# Side-chain changes in a minibinder against a Salvia profilin-like protein

The target was a profilin-like protein, or one domain of it, from Salvia. The site comprised its N-terminal helix, the following loop and its C-terminal helix, a surface mixing aromatic, aliphatic and acidic side chains.

Target sequence: MWLQSFLEEQLRSEIGDGLFLNSIAIVGQDGSVLAQTINFPNLKPNEVTSMMNEFDNPGSLAPTGLHIGGSSYFVIRGEAGAVIRGTGKNIGHNVTIKKTTLGLIIGIYEAVINSPAPGNMVVEEMGDYLIQQGL

Starting binder, 85 residues: MKKKASIEEIISLAEELLEANKGNPRRQKIIRNKIYRLRTAPEELIPIVIFFFFLIVKYQRKKDIKAGKSTAAADKLLAALKTRI

Computed backbone of the complex, before any changes:
Amino acid sequence: MWLQSFLEEQLRSEIGDGLFLNSIAIVGQDGSVLAQTINFPNLKPNEVTSMMNEFDNPGSLAPTGLHIGGSSYFVIRGEAGAVIRGTGKNIGHNVTIKKTTLGLIIGIYEAVINSPAPGNMVVEEMGDYLIQQGL
Amino acid sequence: MKKKASIEEIISLAEELLEANKGNPRRQKIIRNKIYRLRTAPEELIPIVIFFFFLIVKYQRKKDIKAGKSTAAADKLLAALKTRI
Repeated sequence: MWLQSFLEEQLRSEIGDGLFLNSIAIVGQDGSVLAQTINFPNLKPNEVTSMMNEFDNPGSLAPTGLHIGGSSYFVIRGEAGAVIRGTGKNIGHNVTIKKTTLGLIIGIYEAVINSPAPGNMVVEEMGDYLIQQGL
Repeated sequence: MKKKASIEEIISLAEELLEANKGNPRRQKIIRNKIYRLRTAPEELIPIVIFFFFLIVKYQRKKDIKAGKSTAAADKLLAALKTRI
């Protein structure tokens, strides 16, 4: 599939000097990964199920927190049914999850090294693009 | 407020970045792939190519500063890419 190969090509591109983009994944509702960066954490199926349940029932993750690859995040202000945002226990670690037509896109960012705006914008812009493509 | 750079403008600046990275075939390969995708990707996918190219050039610029190298070509390309983000 051309689009899937294109997205994976972009997400897995070498930045330079042997370094790669990290911490972005495009995921189906069943937890299957359509495309990801090389270094994205291994998602557990129950973690994806919990994200989908939060979209259906906003507030459901607040008591337990958001878990991605076993790492815990505090859920913060998002957009009900559309966007989950979280912050890690380490200052500057942020996560954004955007619901798409067929699944979701997840990004994990360190604000200290990268501007928070580009990180959140990547996830939300790619999510809007995936929706536009029916994904 | 700067006007939106054309794709041809971005490609021209990317070619300047290729020349600035003469002697670094790994970086040149990466930059050539982005030029190729700016020319060949469907129009609706161009924003994705632009965004990832911006991240790549931003990273490479940071490494050049640390190494005491000129960033003039990267600076011009970043400014142009940013107009489309």

All structures and outcomes here are computed predictions, with no affinity measurements behind them. Each variant was made from the best design so far, the working design, and compared with it.

## K34P, E44K and F52L

This variant ranked far worse and gave no reliable pose. Binder K34, in helix 2, had hydrogen-bonded to target Q10 and S13. In helix 3, F52 had packed against target Q10, L11, L21 and M126, while E44 only grazed Y129. Proline may have disrupted the helix, or leucine underfilled the hydrophobic patch.

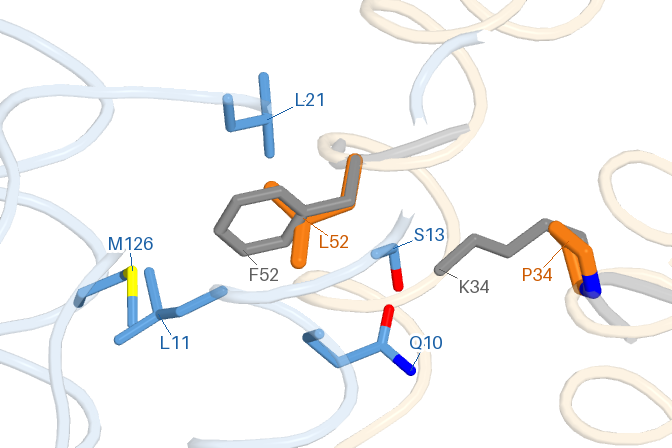
F52L and K34P overlaid on the earlier pose near target Q10, S13, L21 and M126, with old side chains gray, new ones orange and target residues blue. In every panel, a dashed line is a polar contact in that particular model; a bond that most other predictions lack is treated as absent in the text.

## E9S, I30Y and Q60F

Together these changes were predicted to weaken binding greatly, and the pose became uncertain. The binder's own E9, in helix 1, had made no lasting contact. Its I30 had rested on target E14, and Q60 had hydrogen-bonded to the backbone of target I15, which a phenylalanine side chain cannot do.

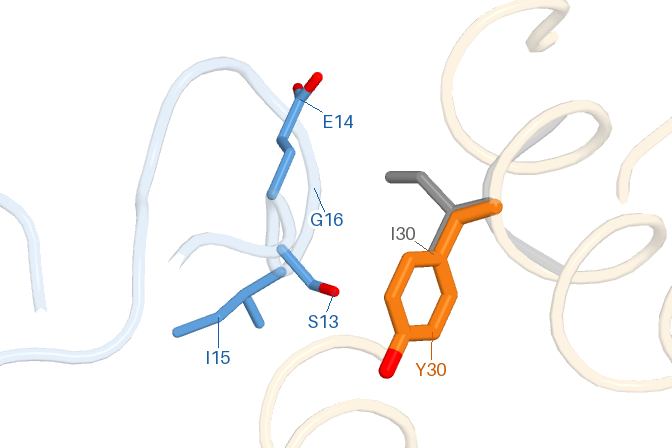
I30Y overlaid on the earlier pose beside target S13 to G16.

## I30Y, R37N and K63A

The variant ranked worse, with no dependable pose. Besides enlarging binder position 30, it removed the charge with which R37 had paired with target E9 and shortened K63, which had only brushed target D17. Losing positive charge opposite an acidic surface may have contributed.

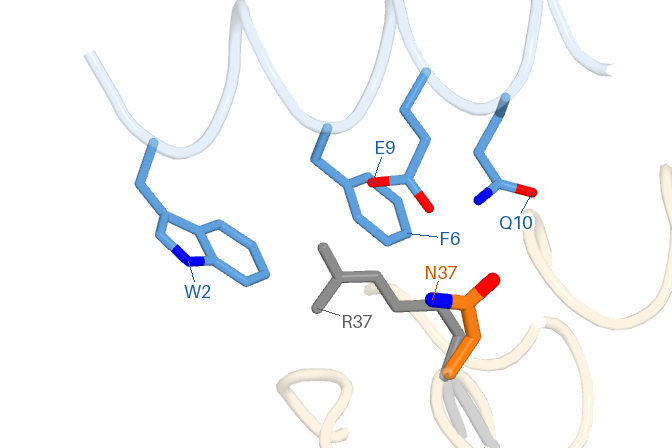
R37N overlaid on the earlier pose near target W2, F6, E9 and Q10.

## R37W, F51Y and Y59A

This combination ranked better and became the working design. In helix 2, binder W37 traded arginine's salt bridge with target E9 for packing across W2, S5, F6 and E9, a surface suited to a broad ring. In helix 3, Y51 lay against target E125, M126 and Y129, whereas phenylalanine had met V122. The small A59 sat on target E14 and I15, where tyrosine had covered I15, G16 and L19.

The pose shifted. Binder N33 reached target E9, and T40 and A41 reached W2, while R26 and R27 lost their salt bridges to the target's loop and I30 left E14. No single change could claim the gain.

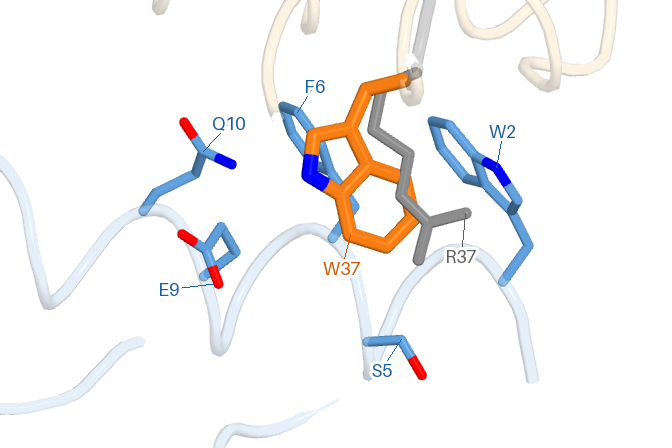
R37W, with the old binder overlaid on the new pose, beside target W2, S5, F6 and E9.

## N33R

The ranking stayed about level, and the change was not kept. Binder position 33 still packed against target E9, with a salt bridge replacing a hydrogen bond. One polar interaction probably just substituted for another.

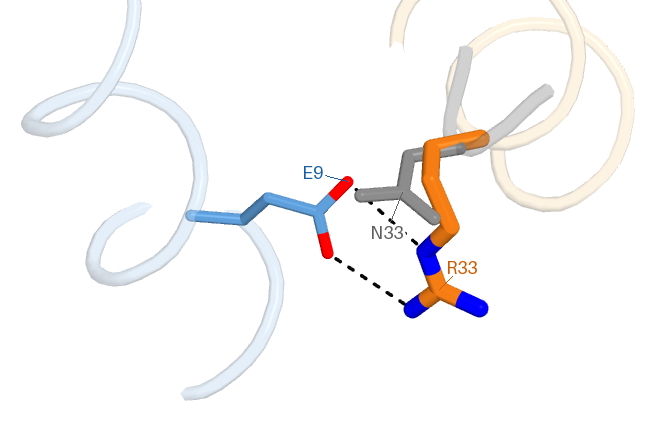
N33R beside target E9.

## V49H

On its own, V49H was predicted to weaken binding sharply, leaving no credible pose. The binder's valine, in helix 3, had nestled against target W2 and F6. Histidine was probably too large and polar for that spot.

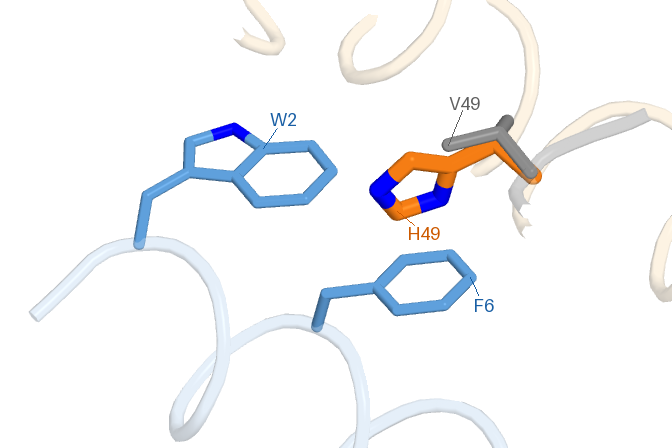
V49H overlaid on the earlier pose against target W2 and F6.

## I30Y, W37K and A72E

The result ranked far worse and could not be placed reliably. Binder I30 now only skimmed target S13, and A72 in helix 4 had no persistent contact. Losing the W37 ring from the target's first helix was a plausible cause, although I30Y had also appeared in two earlier setbacks.

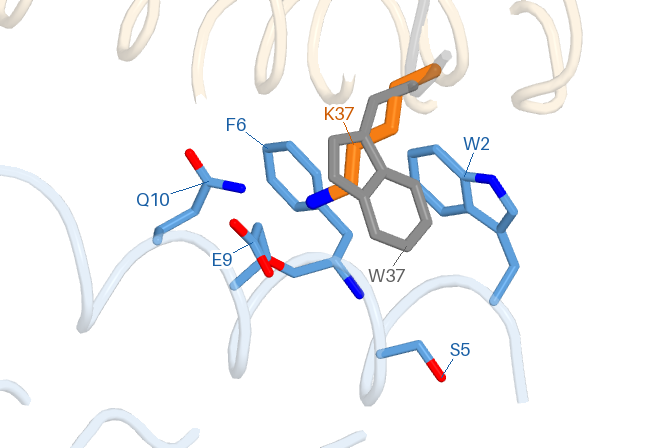
W37K overlaid on the earlier pose near target W2, S5, F6 and E9.

## K34A, P42K and Y51P

Predicted binding weakened greatly, and no convincing pose emerged. Binder K34 had hydrogen-bonded to target Q10, the loop residue P42 had packed on W2, and Y51 had covered E125, M126 and Y129. Proline at 51 removed a ring and may also have distorted helix 3.

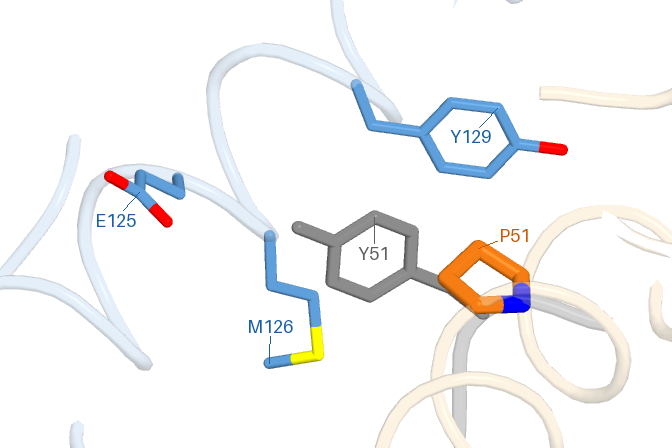
Y51P overlaid on the earlier pose beside target E125, M126 and Y129.

## T40V, K62Q and R84V

This set ranked far worse. Binder T40 had hydrogen-bonded to target W2, but valine, similar in shape and lacking the hydroxyl, made no stable contact. Neutral Q62 gave up lysine's salt bridge with target D17 and only grazed P116. V84 lost a backbone hydrogen bond to target Y129. Some new packing by binder L45 and I48 apparently could not offset the losses.

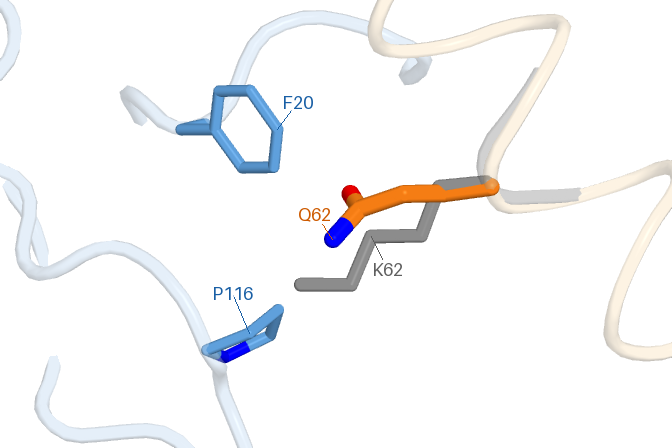
K62Q, with the old binder overlaid on the new pose, near target F20 and P116.

## K63R

The K63R variant ranked better and was carried forward. Both lysine and arginine at this helix 3 position formed a salt bridge with target E14, and binder P47 gained packing on target L135. Arginine's broad charged group may pair better with a carboxylate, but the contacts did not clearly explain the gain.

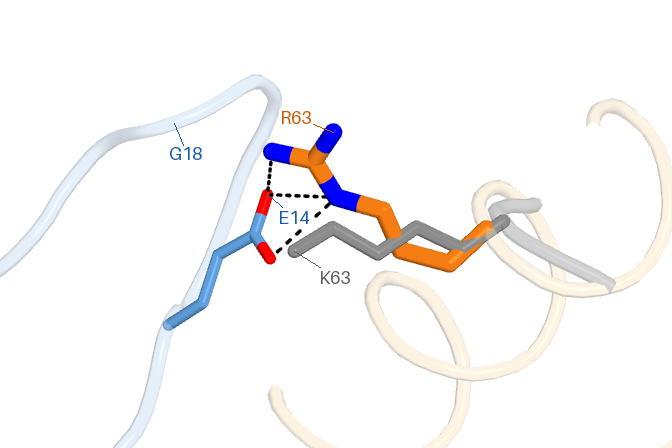
K63R near target E14 and G18.

## I30L, L45Y and P47S

These changes were predicted to weaken binding markedly. Binder position 30 lost its marginal contact with target S13, while Y45 extended leucine's packing from target W2 to L3. S47 made a backbone hydrogen bond to target Y129 and still packed there, but lost proline's contacts with Q133 and L135. Binder K34 also lost a salt bridge with target E9. The losses seemingly outweighed the additions.

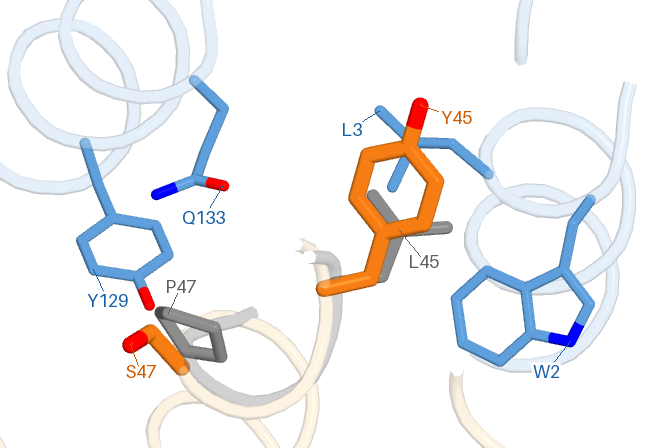
P47S and L45Y, with the old binder overlaid on the new pose, near target W2, L3, Y129 and Q133.

## I30R, N33R and L45F

With these changes the ranking was essentially unchanged, and the working design stood. Binder R30, like isoleucine, hardly reached target S13. F45 packed on target L3 as well as W2, and R33 formed a salt bridge with target E9 as K34 lost its own, suggesting an exchange of partners.

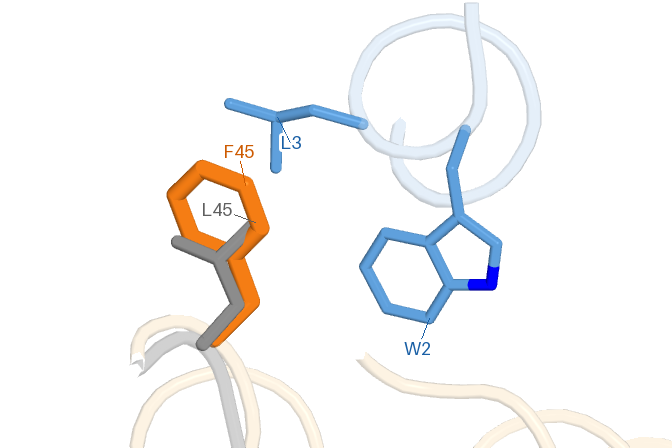
L45F beside target W2 and L3.

## W37R

Restoring arginine ranked far worse. The binder adopted a different pose, in which R37 formed salt bridges with target E124, E125 and D128, away from the W2, S5, F6 and E9 surface that tryptophan had covered. This isolated change suggested that the ring anchored the working pose, and that extra charge pairs could not replace it.

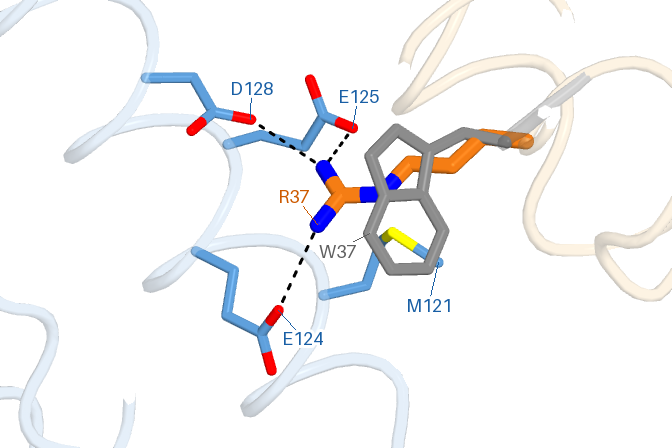
W37R, with the old binder overlaid on the new pose, near target M121, E124, E125 and D128.

## E44L, L45I and P47W

The variant ranked far worse, and its pose was uncertain. At the start of binder helix 3, E44 had grazed target L135, L45 had packed on W2, and P47 had fitted against Y129, Q133 and L135. Tryptophan may have crowded the space that compact proline occupied.

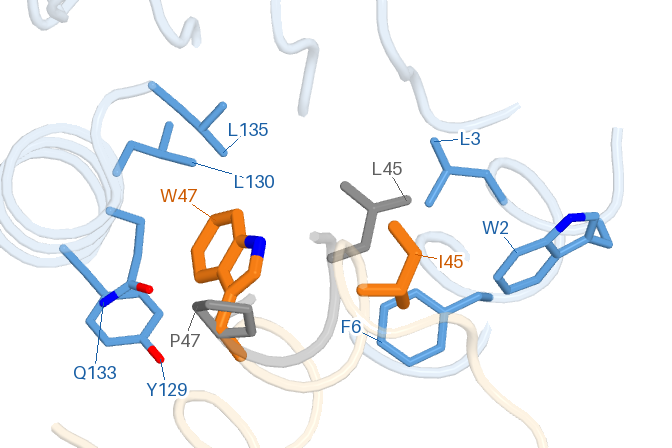
P47W and L45I near target W2, F6, Y129, Q133 and L135.

## N33R, K34L and L45F

This variant was predicted to strengthen binding and became the working design. Binder R33 formed a salt bridge with target E9, and F45 spanned W2 and L3. L34 gave up lysine's bonds to target E9 and Q10, only skimming the latter. Binder F52 gained target L7, while P47 lost L135.

N33R and L45F had made no net difference alongside I30R, so K34L may have helped, or I30R had masked a benefit. Leucine might have stabilized helix 2 or relieved repulsion near R33, but the contacts did not settle this.

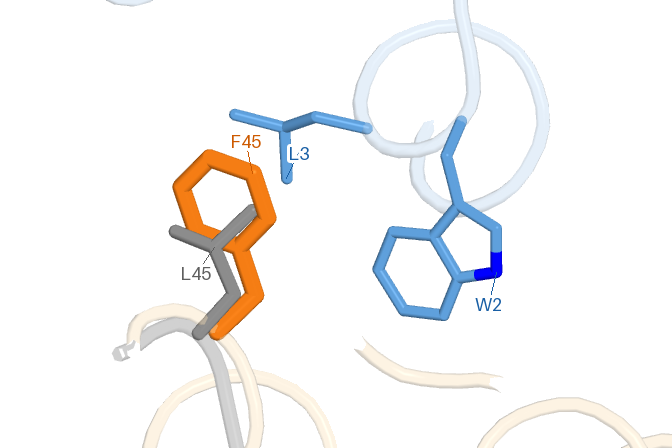
L45F against target W2 and L3.

## R26S, F52L and R84H

The ranking fell far below the working design's, with no trustworthy pose. Binder R26 had hydrogen-bonded to the backbone of target R12, and R84 had made a backbone hydrogen bond to Y129. F52 had packed among target F6, L7, Q10, L21 and M126. Both variants containing F52L fared badly, suggesting that the ring mattered, though it was never changed alone.

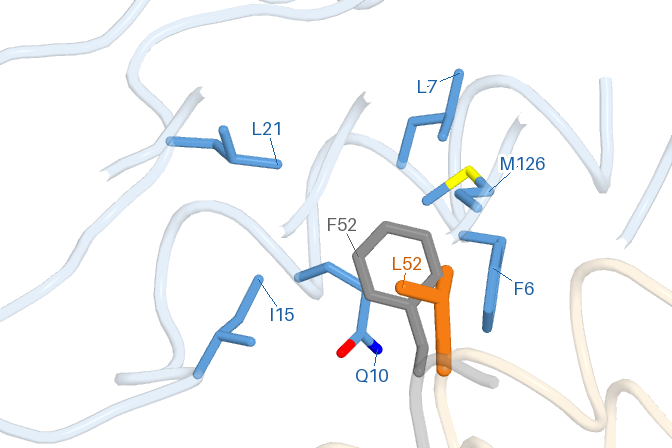
F52L among target F6, L7, Q10, L21 and M126.

## The resulting design

The best design carried N33R, K34L, R37W, L45F, F51Y, Y59A and K63R. It ranked far better than the start, and its interface was predicted with confidence.

Final sequence: MKKKASIEEIISLAEELLEANKGNPRRQKIIRRLIYWLRTAPEEFIPIVIYFFFLIVKAQRKRDIKAGKSTAAADKLLAALKTRI

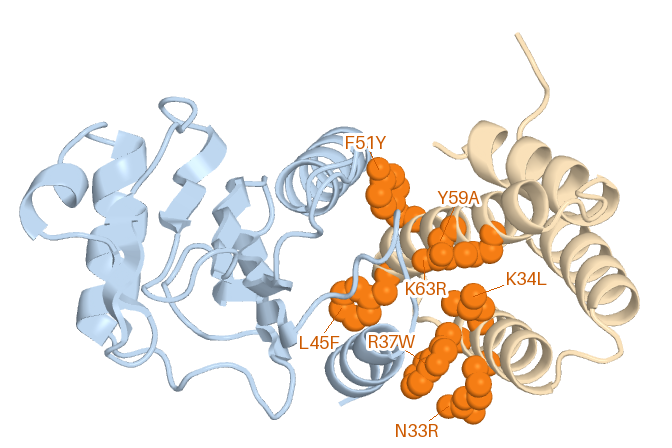
The final complex, with the target pale blue, the binder pale orange and side chains differing from the start as orange spheres.

## What the target wants from a binder

The predictions favored a hydrophobic, aromatic center. Single changes best supported tryptophan at binder position 37 and a small nonpolar residue at 49, both against target W2 and F6. Combined changes suggested phenylalanine at 52 between the target's helices, tyrosine at 51 and compact proline at 47 by target Y129, and alanine at 59 by its loop. Phenylalanine at 45 was accommodated beside target W2 and L3.

Around that center, the models favored polar partners: binder R63 for target E14 and, less certainly, K62 for D17 and T40 for W2. Binder R33 paired with target E9 but brought no gain alone.

The predictions argued most directly against arginine in place of W37 and histidine at 49. Proline at 34 or 51, tyrosine at 30 and leucine at 52 appeared only in poorer variants, always alongside other changes.